# Side-chain swaps in a nanobody against a putative Megasphaera endonuclease

How do you cover a protein surface that mixes oily side chains, charged groups and the backbone of a strand? The oily parts favor burial, while the polar ones need new partners for any water they give up. This is the problem that a site on a putative endonuclease from Megasphaera poses to a 117-residue nanobody.

Target sequence: MMYYTYMVLCADNTLYTGWTLDVKKRVTVHNNGMGAKYTRSRRPVQLVWCAAFSTRHDAMHWERLIKQWPRKKKEQLYKNCICRVEEQERV

Starting nanobody: QLQLVESGGGLVQAGGSMRLSCAASGSIIGQLIGWHRQAPGKQRELVAAILDDVTFYDDSVKGRFTISRDNTKNTVYLQMNSLKVEDTAVYYCARLQYRGGIYYPYWGQGTQVTVSS

Every structure and outcome here is a computer prediction, untested by experiment. Residues are numbered sequentially along each chain, without an antibody numbering scheme. All swaps are in the nanobody, and each candidate is built from and compared with the reference, the best design so far.

In the starting model, the nanobody's CDR1 and CDR2 loops and part of its framework lie against a helical surface that includes target W62, R64, L65, W69 and K73. Its CDR3 loop runs along the target strand from W49 to F53.

1. F56V, D58N and P105K together make a far poorer predicted binder. In the reference, nanobody F56 rests on target L65 and W69, nanobody D58 forms a salt bridge with target R64, and P105 in CDR3 meets target F53. The candidate cannot be placed reliably on the target. Losing the charge pair may contribute, but the three effects cannot be separated.

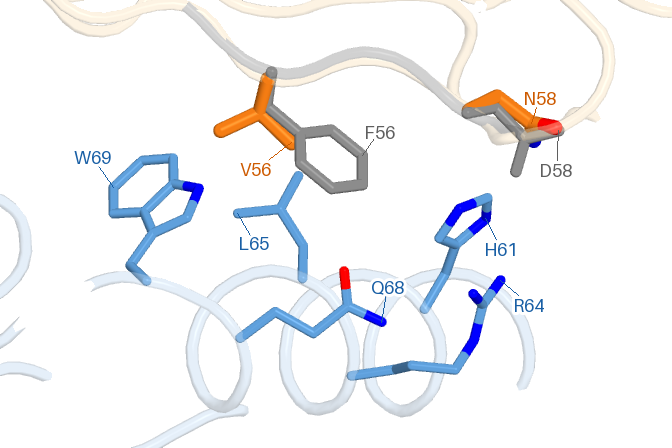
F56V and D58N are overlaid on the reference pose near target R64, L65 and W69, with old side chains gray, new ones orange and target residues blue. The close-ups each come from a single predicted structure, whose polar contacts are dashed; some don't hold up in repeat predictions, and the text doesn't count them.

2. Combining F56V, Y98W and G101D is predicted to be very harmful. Besides trimming F56, it alters two CDR3 residues: Y98, which lies against target R84, and G101, which grazes target C50 and R84. No dependable binding arrangement emerges. F56V is shared with the previous candidate, but neither tests it alone.

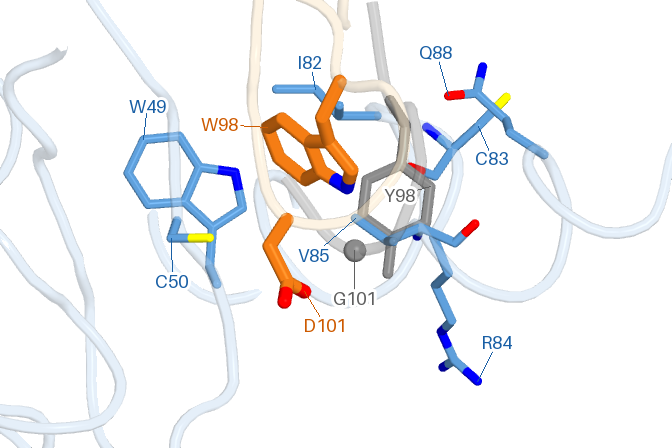
Y98W and G101D are shown with target W49, C50 and R84.

3. L32F, in CDR1, is predicted to be harmful. The leucine touches target W62, while the phenylalanine also reaches target L65, W69 and L77. Wider contact need not mean a better fit, and the rigid ring may crowd this part of the helical surface.

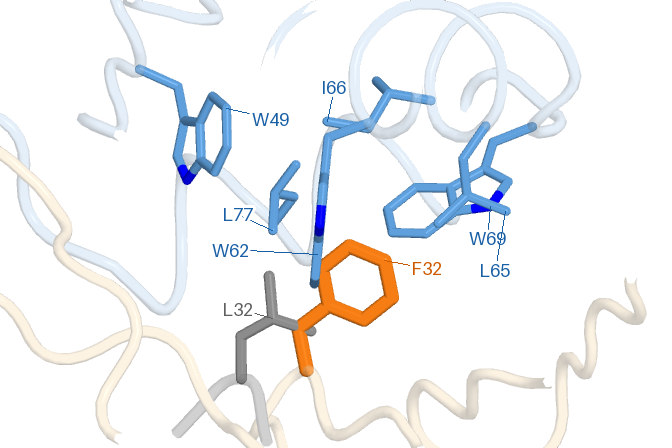
L32F is shown among target W62, L65, W69 and L77.

4. G100D is predicted to be harmless, with no real gain, so the reference stays. Neither glycine nor aspartate at this CDR3 position keeps a lasting contact with the target. Elsewhere, framework Q43 gains a hydrogen bond to target H57, to no evident benefit.

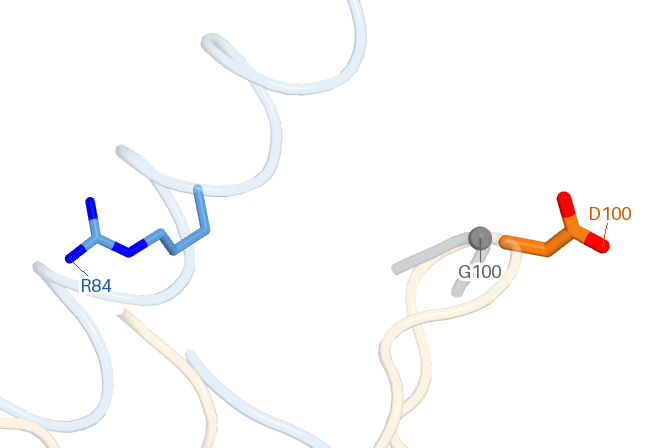
G100D is shown with target R84.

5. With D52L, I102V and Y103T, the candidate is a poorer predicted binder. Nanobody D52 has no regular partner in the reference, but I102 sits against target Y4, C50, A51 and A52. Its neighbor Y103 covers target W49, C50 and A51 and forms backbone-to-backbone hydrogen bonds with C50 and A52. Losing that ring could loosen the strand pairing, though the candidate's placement is too uncertain to tell.

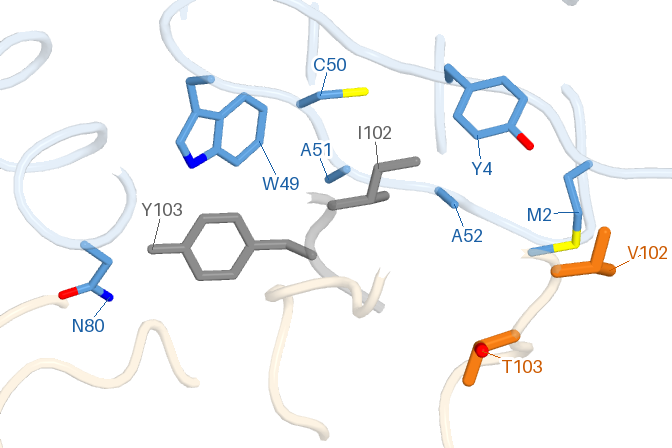
Y103T and I102V are overlaid on the reference pose beside target W49, C50, A51 and A52.

6. The set D52Q, Y98V and G100W is predicted to be strongly harmful. Of the original residues, only nanobody Y98 has a steady partner, target R84. The candidate yields no trustworthy complex, and the old contacts do not explain so large a drop.

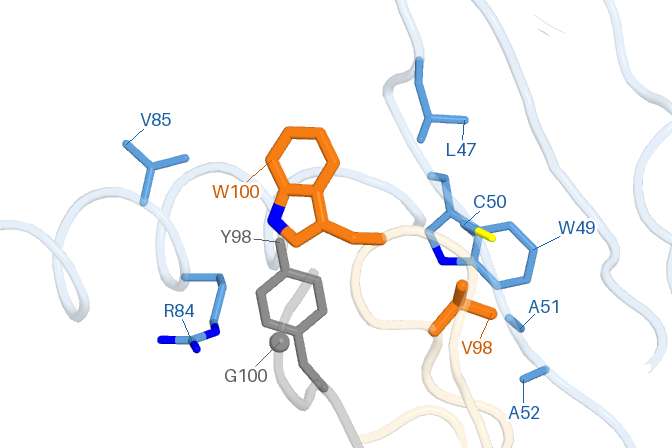
Y98V and G100W are overlaid on the reference pose with target W49, C50 and R84.

7. Y98R alone gives a better predicted binder, which becomes the reference. The tyrosine leans on target R84, whereas the arginine lies against target Q88. A long, flexible, positive side chain may suit this polar stretch, which includes target E87 and E89, although no salt bridge to either is seen.

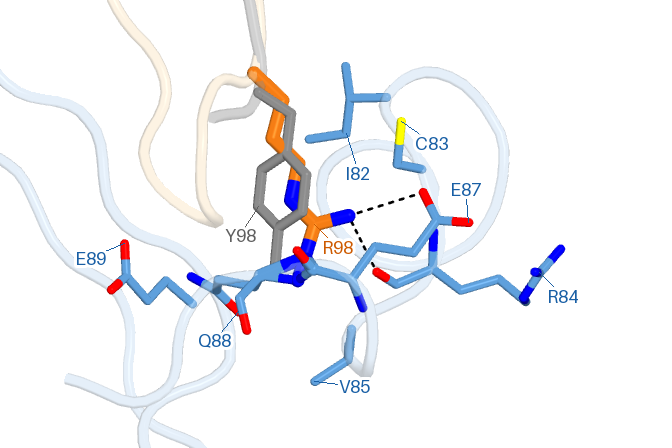
Y98R is shown with target R84, E87, Q88 and E89.

8. The CDR2 swap V54A is predicted to be harmless but no improvement, and it is not kept. Alanine touches target K73 as valine does, so that contact does not require the branched side chain. Nanobody R98 loses touch with target Q88 at little apparent cost, suggesting that this contact is not the whole reason for the arginine's benefit.

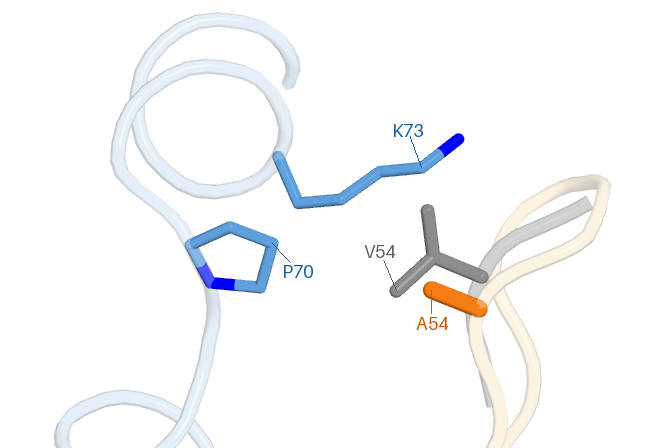
V54A is shown beside target P70 and K73.

9. G34L, D58W and L96Y produce a much poorer predicted binder. In the reference, G34 in CDR1 just brushes target W62, nanobody D58 pairs with target R64, and L96 in CDR3 nestles among target W49, F53 and W62. The candidate has no convincing position on the target. Added bulk around W62 and removal of the negative charge are both plausible causes.

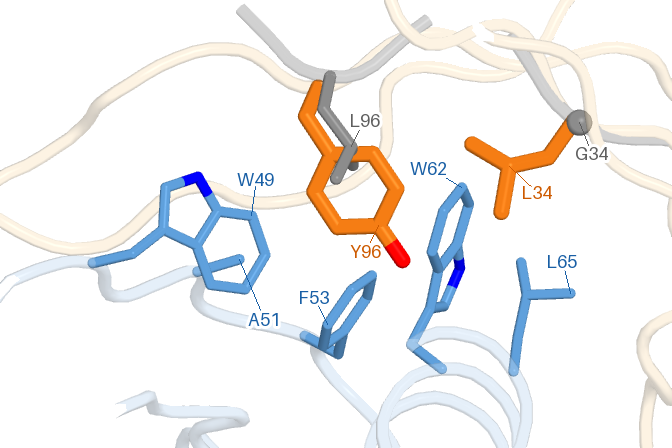
L96Y and G34L are overlaid on the reference pose near target W49, F53 and W62.

10. Together, L32V, V54A and I102V are predicted to be helpful, and all three pass into the new reference. Nanobody V32 keeps target W62 but gives up W69, which the leucine touches in the outgoing reference. Nanobody A54 still meets target K73, and V102 adds target C50 to Y4, A51 and A52. Elsewhere, nanobody L51 gains target Q76 and nanobody R98 leaves target Q88. Smaller side chains may let the surfaces settle together, but no single swap can take the credit.

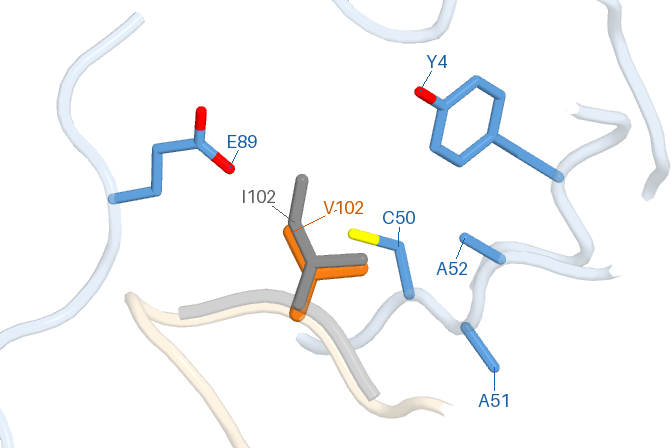
I102V is shown with target Y4, C50, A51 and A52.

11. V102L makes a poorer predicted binder. Valine reaches target Y4, C50, A51 and A52, while leucine retains only C50. New links from nanobody Q43 to target H57 and from nanobody D53 to target K73 do not compensate. Valine and the original isoleucine both branch right next to the backbone, a shape that favors extended chains and may fit better beside this strand.

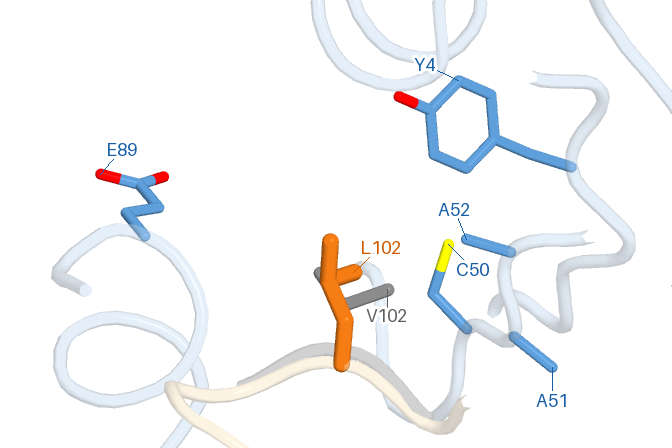
V102L is shown with target Y4, C50, A51 and A52.

12. The combination of D52N, G100K and Y104L is predicted to be very harmful. Nanobody D52 and G100 have no persistent partners in the reference, while Y104 in CDR3 lies on target M2 and A52. That makes the lost ring a reasonable suspect, but the modelled complex is too unreliable to confirm it.

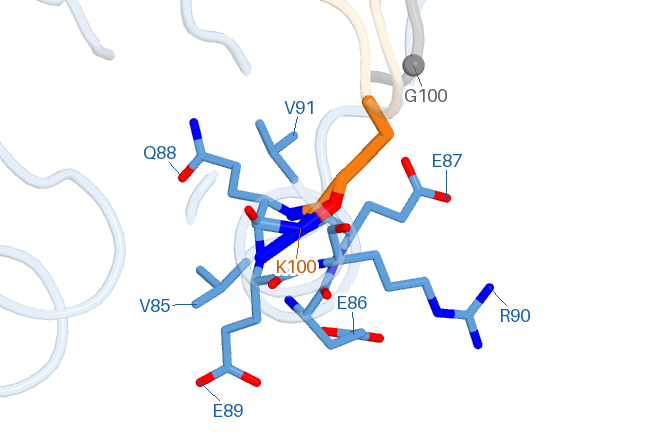
G100K is shown with the target segment from V85 to V91.

13. A54V, F56A and G100R yield a far better predicted binder, which takes over as the reference. The restored valine at nanobody position 54 touches target W69 and P70 as well as K73. Nanobody A56 gives up target Q68 but keeps L65 and W69, and R100, like the glycine it replaces, has no steady partner. Nanobody L51 also gains target W69, and nanobody D53 forms a salt bridge with target K73. Removing the phenyl ring may let CDR2 sit closer, though the swaps are not tested separately. Shrinking F56 is no guarantee, since both F56V candidates, with different accompanying swaps, fare badly.

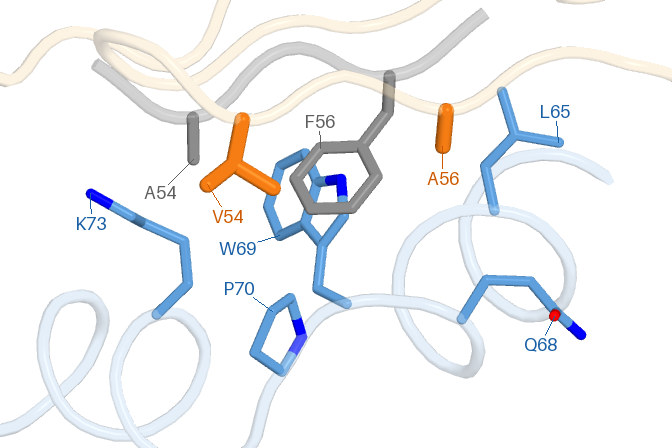
F56A and A54V are shown with target L65, Q68, W69, P70 and K73.

14. A49M, in CDR2, is predicted to be harmful. Alanine touches only target W62, while methionine extends to L65, I66 and W69 too. Meanwhile nanobody V54 loses target P70, and nanobody A56 loses target W69. The longer side chain may prop the rest of the loop away from the surface.

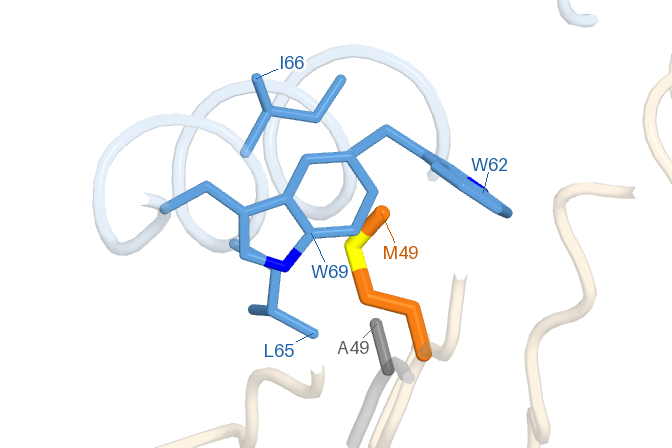
A49M is shown among target W62, L65, I66 and W69.

15. I33L is predicted to be harmless, leaving the candidate about level with the reference, and it is not adopted. Both side chains at this CDR1 position only skim target W62, so the interface probably has little way to tell them apart.

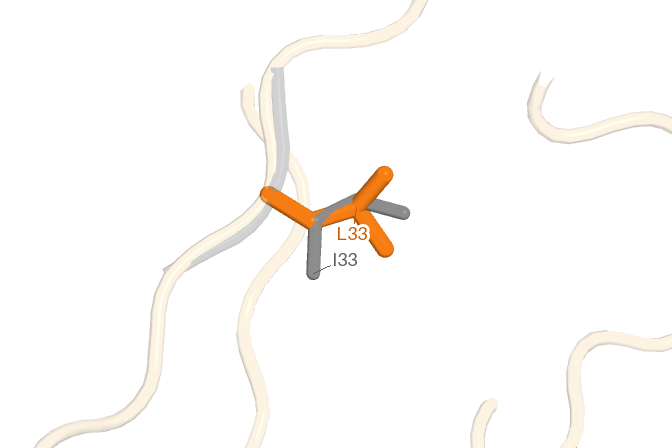
I33L is shown with no target residue near enough to draw.

16. Making V32E, G34R and D58S at once gives a far poorer predicted binder. In the reference, nanobody V32 rests on target W62, G34 lightly touches the same residue, and nanobody D58 pairs with target R64. The candidate finds no credible placement. Putting charges beside an aromatic ring while removing a salt bridge could explain this, but the share of each swap is unknown.

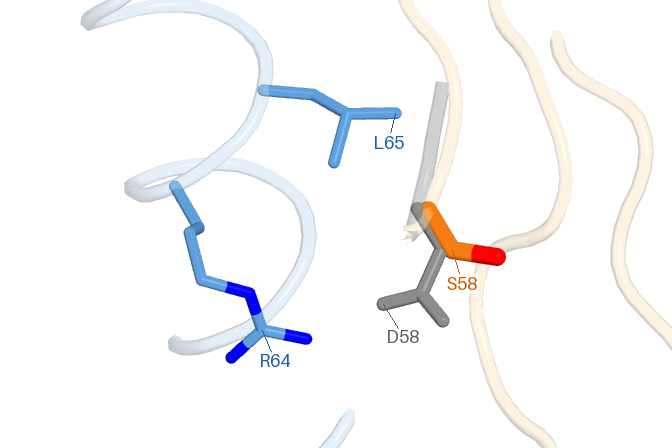
D58S in the nanobody is overlaid on the reference pose near target R64 and L65.

The best design overall is candidate 13, a far better predicted binder than the start. It carries L32V, F56A, Y98R, G100R and I102V, with position 54 back at its original valine.

Final nanobody: QLQLVESGGGLVQAGGSMRLSCAASGSIIGQVIGWHRQAPGKQRELVAAILDDVTAYDDSVKGRFTISRDNTKNTVYLQMNSLKVEDTAVYYCARLQRRRGVYYPYWGQGTQVTVSS

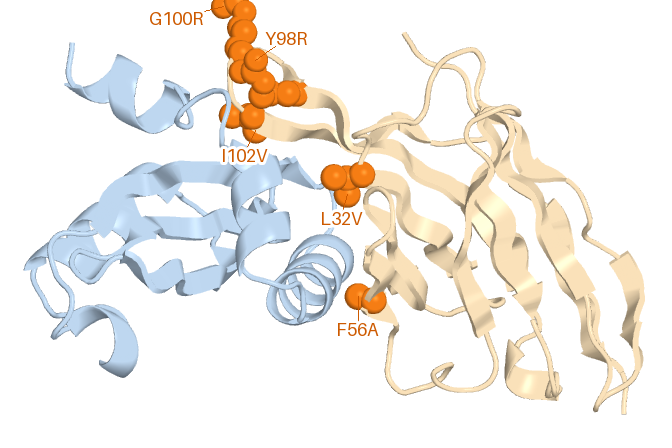
The whole final complex is shown with the target pale blue, the nanobody pale orange and the side chains that differ from the start as orange spheres.

On the helical surface, the predictions favor compact nonpolar side chains. Nanobody V32 and A49 meet target W62, alongside L46, L96 and a hydrogen bond from H36, while nanobody L51, V54 and A56 cover target W69. Complementary charges accompany this patch: nanobody D58 pairs with target R64, nanobody D53 with target K73, and nanobody R44 with the target's own D58.

Along the strand, they favor a CDR3 that pairs backbone to backbone through Y103, with valine preferred to leucine at 102. The best design retains Y104 against target M2 and A52, and P105 against target F53, though nanobody positions 103 to 105 are only changed alongside other swaps. Arginine is preferred to tyrosine at nanobody position 98, even though its partner varies and is target C81 in the final model.

The predictions argue against extra bulk at nanobody positions 32 and 49, where larger side chains touch more of the target yet fare worse. More tentatively, since the evidence comes from combined swaps, they discourage placing charges beside target W62, removing the acid that pairs with target R64, or giving up the nanobody's aromatic rings at 103 and 104.